The target was a NUDIX hydrolase from Rhizobiaceae.

Target sequence: MTSEPSHLQKLAQAGELLFTGDVRKQYAAICYRREAAEEYEMLIVTGRKSGRWVLPRGWPMDGKSPHKVAAREAFEEAGIRGKAGKKPVGYYTYAKRLDDGRVAPCMVEVFALSVEKVVKNFPEQSQRQLRWVSFTEAQNLVDEPELRSLILNFGAGLIRRG

Starting minibinder sequence: MEKYIKLLKEVLKEEKKKPVKEPESKTIKHKGYKFQVENEEDVVQVRLFDKETLELYSVMAKKDAEESDFVVDVFQLKVVDDD

Backbone model:
């Protein structure tokens, strides 16, 4: 049972396996709009491979601030144009399968985007289904526990302001 | 599990002492593990991911909170392959 690599190497690998290097970062948008007094809805989209309900999100882009990446992904994935706040409204983590088959934590910074326009022709329109739902319904449809809490907390904050 | 939560609290205690003007997200090495730290004006959160069990450990607190008020969560994650 001791013919494995050096003890020190196994200890180093254990540490790396528990937190496999750097967390991968993504930026996402809660795209929301007022439907009526004290009634808001937000957009959810299907993941292209999983078919699960997610936020529009994507990888960092060189020379582009995180909130602008979130806004760009909202347009590319859902045809949304609007104003994204500069500060994230929260974060969540999910386990992402990488192209090489490994699994890594991906931390998603989430920005609020106040919707100004919905465009029908957008890059990924044939690859994704879109739904406008209440914050309560959205949190029931997404999978990640941190994301569920984030959606409810964000929605509650909007209602309190109104 | 207890070991990870103890380590998370150690990192959180040090990080909550650090004032920040803007939200800061970083990776910190502590005792052989890499932790993701989210440090904001009022709140600090520290995370550790176990890729074998897919468990995400999280400890969060307000900057002035006592340890008894730290929020500890352990989440079982699913692998997601979304673009």
């Amino acid at each position: 049972m001791t013919s494995e690599p050096s003890h020190l190497q196994k200890l180093a690998q254990a540490g790396e396996l528990l937190f496999t290097g750097d967390v991968r970062k993504q930026y996402a948008a809660i795209c929301y709009r007022r439907e009526a007094a004290e009634e808001y809805e937000m957009l959810i989209v299907t993941g292209r491979k999983s078919g699960r309900w997610v936020l529009p999100r994507g990888w960092p882009m060189d020379g582009k601030s995180p909130h602008k990446v979130a806004a760009r992904e909202a347009f590319e994935e859902a045809g949304i144009r609007g104003k994204a706040g500069k500060k994230p409204v929260g974060y969540y983590t999910y386990a992402k399968r990488l192209d090489d088959g490994r699994v890594a934590p991906c931390m998603v910074e989430v920005f609020a985007l106040s919707v100004e326009k919905v465009v029908k022709n957008f890059p990924e329109q044939s690859q994704r289904q879109l739904r406008w739902v209440s914050f309560t319904e959205a949190q029931n449809l997404v999978d990640e526990p941190e994301l569920r809490s984030l959606i409810l907390n964000f929605g509650a904050g909007l209602i309190r302001r109104g | 599990m207890e070991k990870y939560i103890k380590l998370l609290k150690e990192v959180l205690k040090e990080e909550k002492k650090k004032p920040v003007k803007e939200p800061e997200s970083k990776t910190i090495k502590h005792k052989g593990y890499k932790f993701q730290v989210e440090n904001e004006e009022d709140v600090v959160q520290v995370r550790l991911f176990d890729k074998e069990t897919l468990e995400l450990y999280s400890v969060m607190a307000k900057k002035d909170a006592e340890e008894s008020d730290f929020v500890v969560d352990v989440f079982q994650l699913k692998v997601v392959d979304d673009d």

Every structure and binding effect described here was predicted by computation, not measured.

Step 1 was K34->M, on the binder's second strand, where the lysine had rested against target G21. With this swap in place, the binder was predicted to bind far more tightly than the starting design, and it became the reference, the design on which later swaps were built. M34 only grazed target F19, but the binder shifted, bringing its T27 against F19 with a hydrogen bond to that residue's backbone. The gain probably owed more to this repositioning than to methionine's own contact.

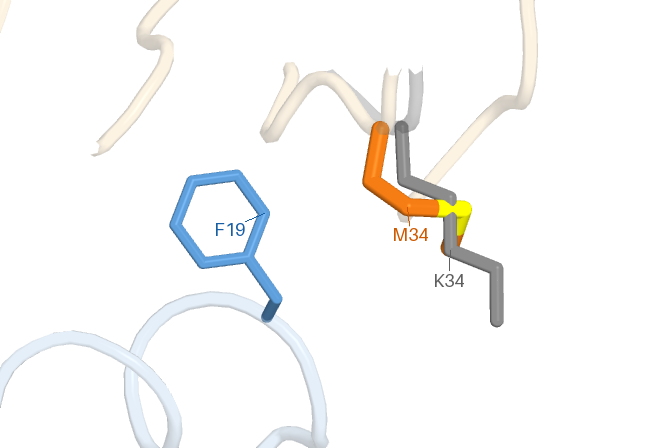
K34->M near target F19, with the old binder overlaid on the new pose, the old side chain gray, the new one orange and the target blue. Here and below, any dashes link polar atoms that lie close in one sampled model; the discussion ignores those that don't recur across predictions.

Step 2 was S58->H, on the fourth strand, where the serine had hydrogen-bonded to target E146. The complex was predicted to form far less readily. H58 found no stable partner, and binder E41 lost its salt bridge to target K87. The bulkier ring probably could not stand in for a small hydroxyl.

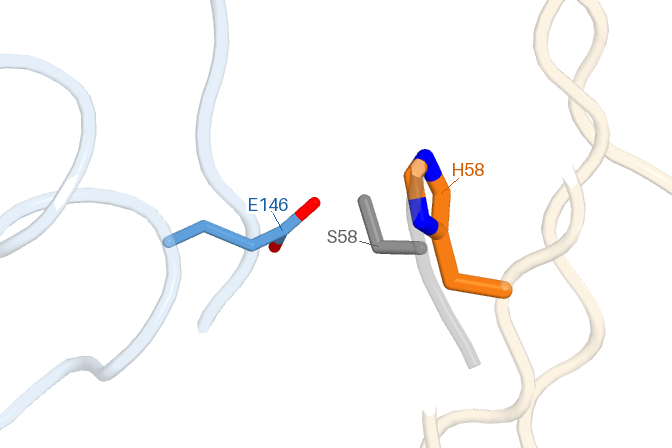
S58->H beside target E146.

Step 3 paired F49->Y on the third strand with L54->F on the fourth. F49 had lain against target A12, G15 and F19, and L54 against target L8, L11 and A12. The variant was expected to bind far less tightly than the reference. The binder shifted, placing Y49 on target P105 and F54 on target V103. The larger rings may not have fitted the old sites, though the pairing obscured the part played by each.

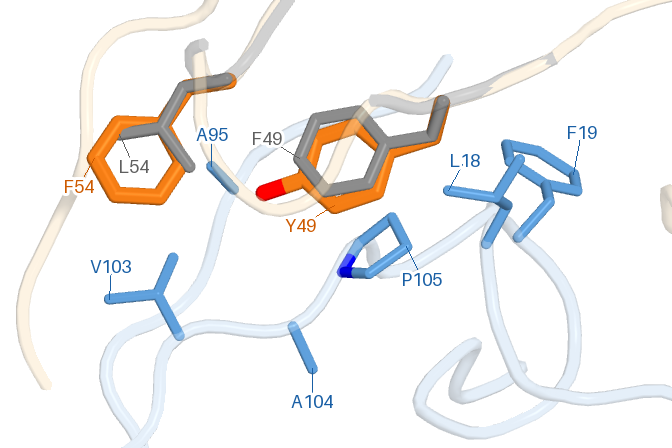
F49->Y and L54->F, overlaid in the new pose near target F19, V103 and P105.

Step 4 was M34->E, replacing the methionine that grazed target F19. In a word, the prediction was worse, and by a wide margin. E34 touched target T20 and hydrogen-bonded to the backbone of G21, but the binder moved and its T27 lost the bond to target F19. In this background, the new contacts apparently did not repay those given up.

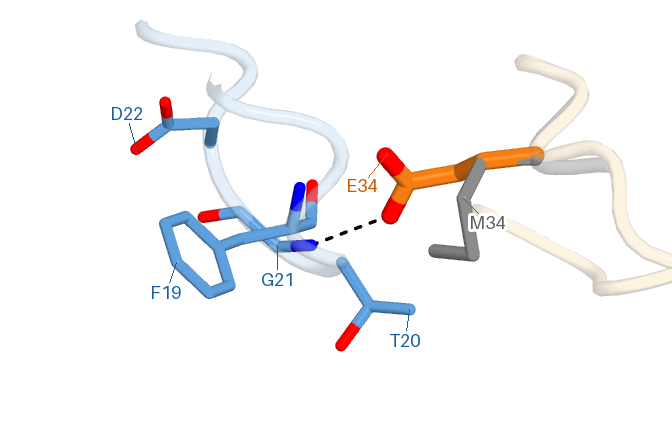
M34->E, overlaid in the new pose beside target F19 through D22.

Step 5 combined Q36->P on the second strand with F75->N on the fifth. Q36 had touched target F19, while F75 had covered target P145 and E146. Once both swaps were made, modelled binding was far looser. The binder took a different pose, with P36 making no lasting contact and N75 only skimming the old partners. Proline can disrupt a strand and asparagine offers little nonpolar surface, so either could have been responsible.

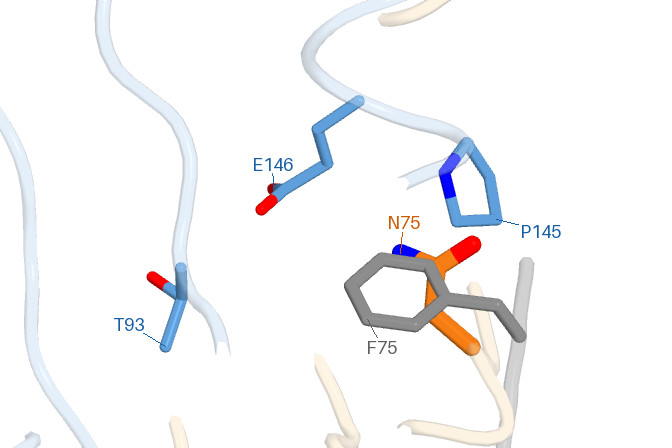
F75->N near target T93, P145 and E146.

Step 6 made K51->R in a loop and V71->L on the fifth strand. K51 had formed a salt bridge with target E16, and V71 had brushed target S149. The complex was expected to form far less readily. In a shifted pose, L71 had no steady partner, while R51 bonded to the backbone of target L17 and L18 but approached target R102. Repulsion between the arginines may have contributed, although neither swap was tested alone.

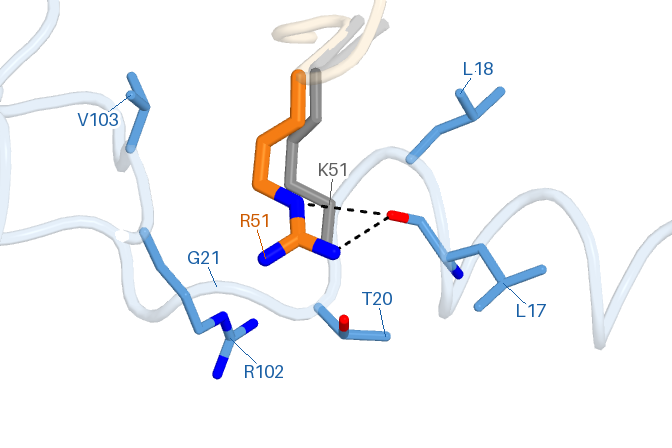
K51->R, overlaid in the new pose near target L17, L18 and R102.

Step 7 was F49->W, enlarging the ring that sat on target A12, G15 and F19. The variant was predicted to bind far less tightly than the reference. W49 made backbone hydrogen bonds with target L18 and F19 and reached V103, A104 and P105. Accommodating it seemingly displaced the binder, whose D42 lost a salt bridge to target K87.

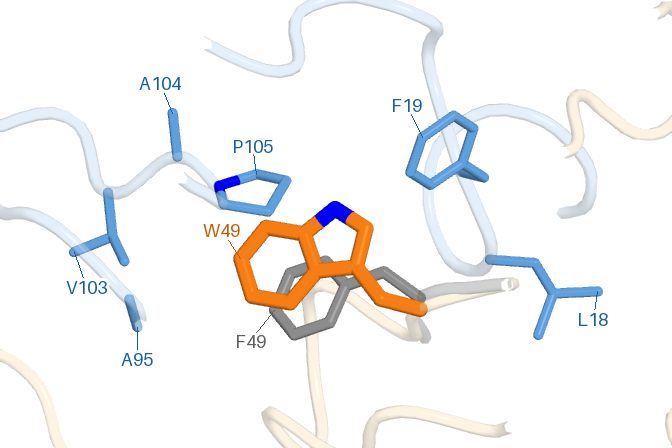
F49->W, overlaid in the new pose among target L18, F19, V103 and P105.

Step 8 tried F49->Y alone, adding a hydroxyl to that same ring beside target A12, G15 and F19. The computed verdict, in short, was much worse. Y49 moved to target A104 and P105, and binder T27 and Q36 came away from target F19. This swap thus sufficed for a large loss without L54->F, perhaps because the hydroxyl did not suit the original nonpolar site.

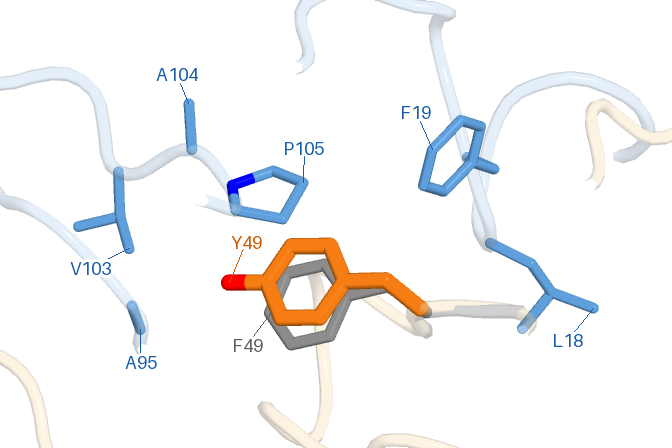
F49->Y, overlaid in the new pose near target F19, A104 and P105.

Step 9 joined V43->D on the third strand with L56->Y on the fourth. V43 had lightly touched target P88 and V89, and L56 had leaned on target L18. With the pair installed, predicted binding was far looser. Y56 hydrogen-bonded to target T93 and met E146, but D43 had no stable contact and binder Q45 lost its bond to target E146. Crowding near E146 or aspartate's poor fit to strands could have been the cause.

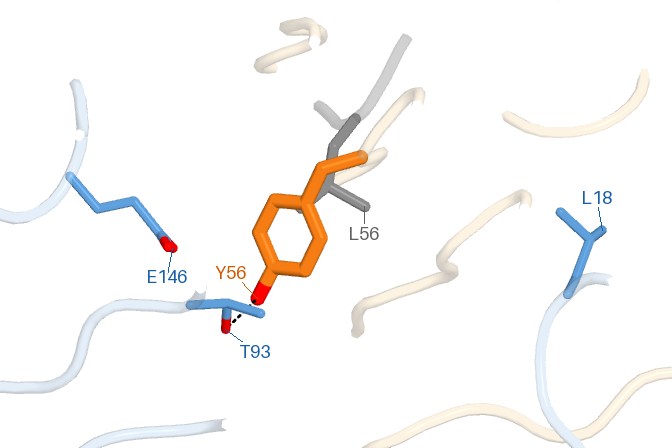
L56->Y with target L18, T93 and E146.

Step 10 was Q45->W, on the third strand, where the glutamine had hydrogen-bonded to both target E146 and the backbone of target Y91. The modelled complex formed far less readily. W45 held no steady contact, and the pose shifted. The large indole presumably could not reproduce the amide's polar bridge.

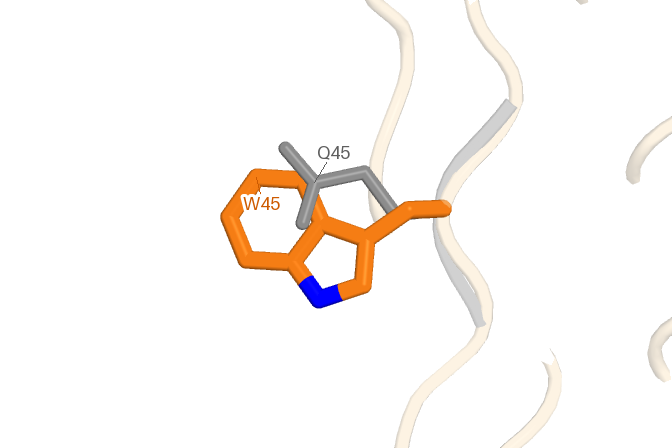
Q45->W, overlaid in the new pose, with no target residue near enough to draw.

Step 11 made E38->T on the second strand and E40->D in the following loop. E38 had touched target Y91 and M107, while E40 had touched target P88 and hydrogen-bonded to Y91. The variant was expected to bind more tightly than the reference, and replaced it. Both shorter residues still met target Y91, and D40 kept the hydrogen bond. No added contact explained the gain; less flexible side chains may have been cheaper to hold still, but neither swap was isolated.

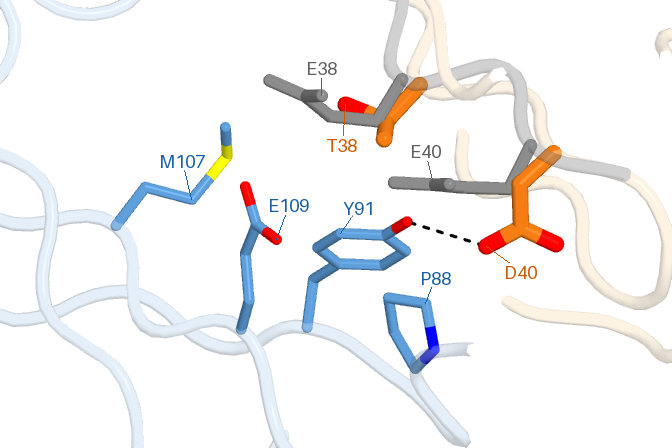
E38->T and E40->D near target P88, Y91 and M107.

Step 12 paired L48->H on the third strand with D83->T at the binder's tip. L48 had grazed target F19, and D83 had formed salt bridges with target R48 and R128. Put briefly, the prediction was far worse. The variant could not be placed reliably on the target, so its contacts were unknown. Lost charge pairing or a destabilized strand were both plausible.

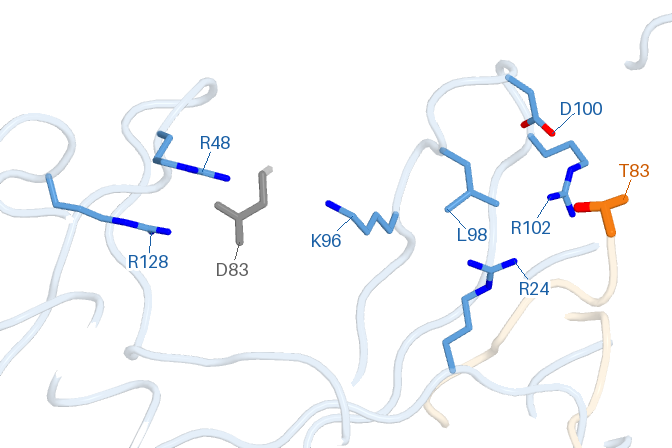
D83->T, with the variant overlaid on the earlier pose near target R48 and R128.

Step 13 combined T38->S with F49->H. T38 had rested on target Y91, and F49 on target A12, G15, E16 and F19. After these swaps, the binder was predicted to hold the target far more loosely. S38 still met Y91, but H49 moved to target P105 and binder D40 lost its bond to target Y91. The shift resembled those after other F49 swaps, although a cost from serine could not be excluded.

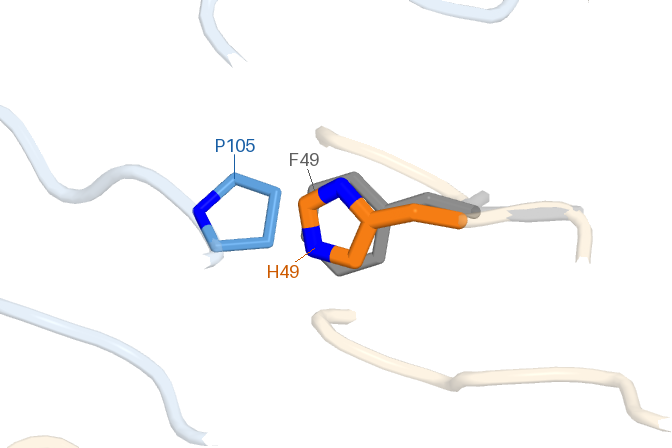
F49->H, overlaid in the new pose beside target P105.

Step 14 was F75->L, replacing the ring that spanned target P145 and E146. The complex was computed to form far less readily. L75 reached only P145, suggesting that this patch of target helix needed the breadth of an aromatic ring as well as nonpolar character.

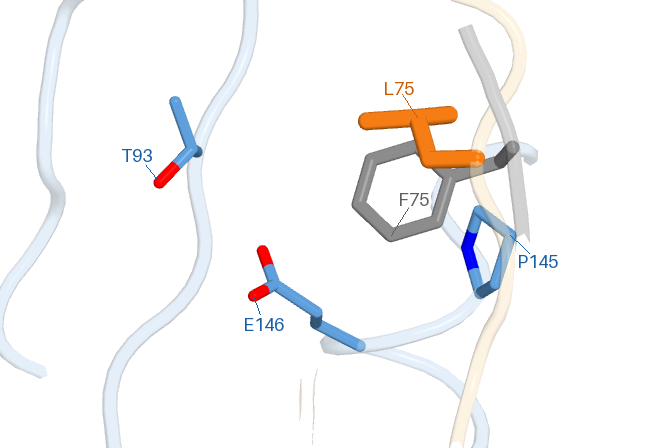
F75->L near target T93, P145 and E146.

Step 15 returned to M34->E, now alongside binder T38 and D40; the methionine had still only brushed target F19. The variant was predicted to bind more tightly than the reference and took its place. E34 lay against target G21 and V23 and hydrogen-bonded to the backbone of D22 and V23. The binder shifted, and its S25 gained hydrogen bonds to target K25. Given the loss in step 4, the shorter residues at 38 and 40 probably allowed a pose in which glutamate paid off.

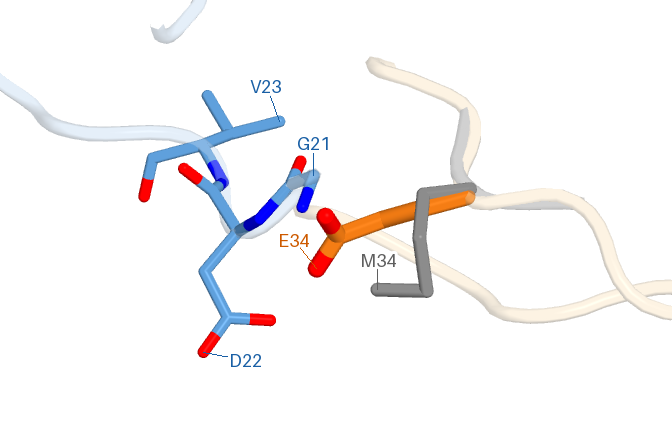
M34->E, overlaid in the new pose with target G21, D22 and V23.

Step 16 made Q36->Y and D83->Y. Q36 had touched target V23, T93 and M107, with a hydrogen bond to T93, while D83 had only skimmed target R48 and K49. In one word, the prediction was worse. Y36 kept V23 and M107 but lost T93, and Y83 leaned on target K49. The missing hydrogen bond or the removal of negative charge near basic residues may have mattered.

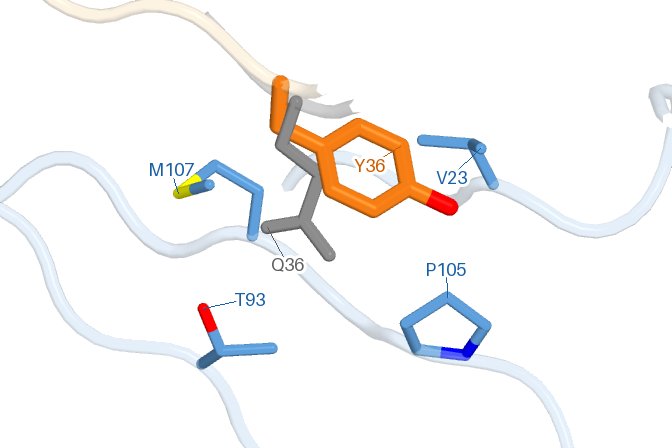
Q36->Y among target V23, T93, P105 and M107.

Step 17 was K78->P, in the binder's tail, where the lysine had lightly touched target R52, A95 and D143. With proline in place, modelled binding was looser. P78 kept the same faint contacts, which left the result unexplained locally, though distant binder S25 lost hydrogen bonds to target K25 and E109.

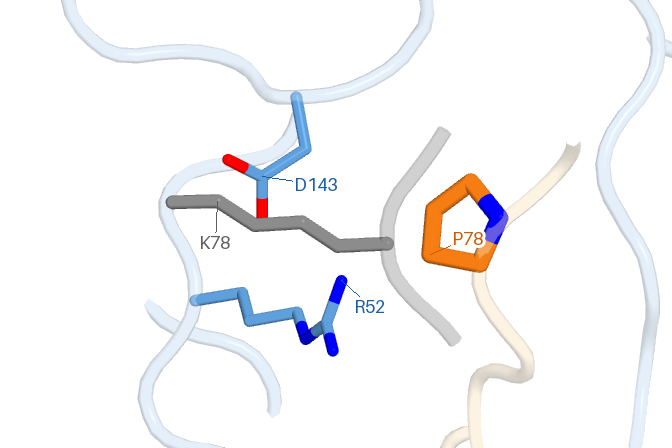
K78->P near target R52 and D143.

The best design came from step 15. It carried K34->E, E38->T and E40->D, and was predicted to bind far better than the start, with a confidently modelled interface.

Final sequence: MEKYIKLLKEVLKEEKKKPVKEPESKTIKHKGYEFQVTNDEDVVQVRLFDKETLELYSVMAKKDAEESDFVVDVFQLKVVDDD

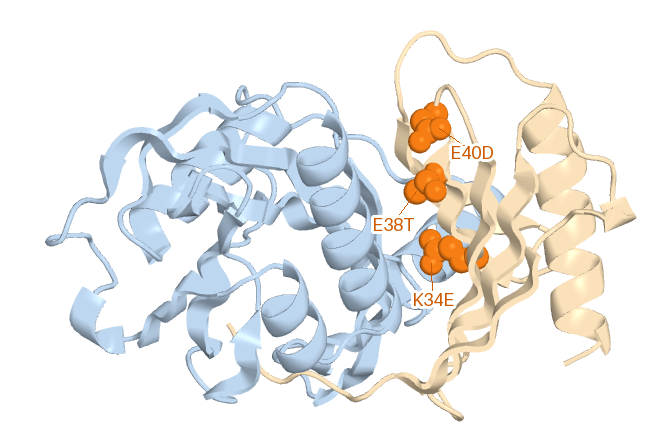
The final complex, with the target pale blue, the binder pale orange and side chains changed from the start shown as orange spheres.

Overall, the predictions favored phenylalanine at binder positions 49 and 75, the first ending on target A95, V103 and P105 and the second on target P145 and E146. They favored glutamate at 34 against the backbone of target D22 and V23, but only with the shorter T38 and D40 present. Polar residues supplied further anchors: binder S25 bonded to target K25 and E109, binder Q36 to target T93, and binder Q45 and R47 to target E146. In the binder's tail, V80 paired with the backbone of target A95 and R97, while acidic D81 and D82 engaged target K49 and S50.

The predictions disfavored other rings at 49, leucine at 75, bulky replacements for binder Q45 or S58, and proline at 78. New local contacts often came with losses elsewhere, so a swap was best judged by the whole pose and the sequence around it.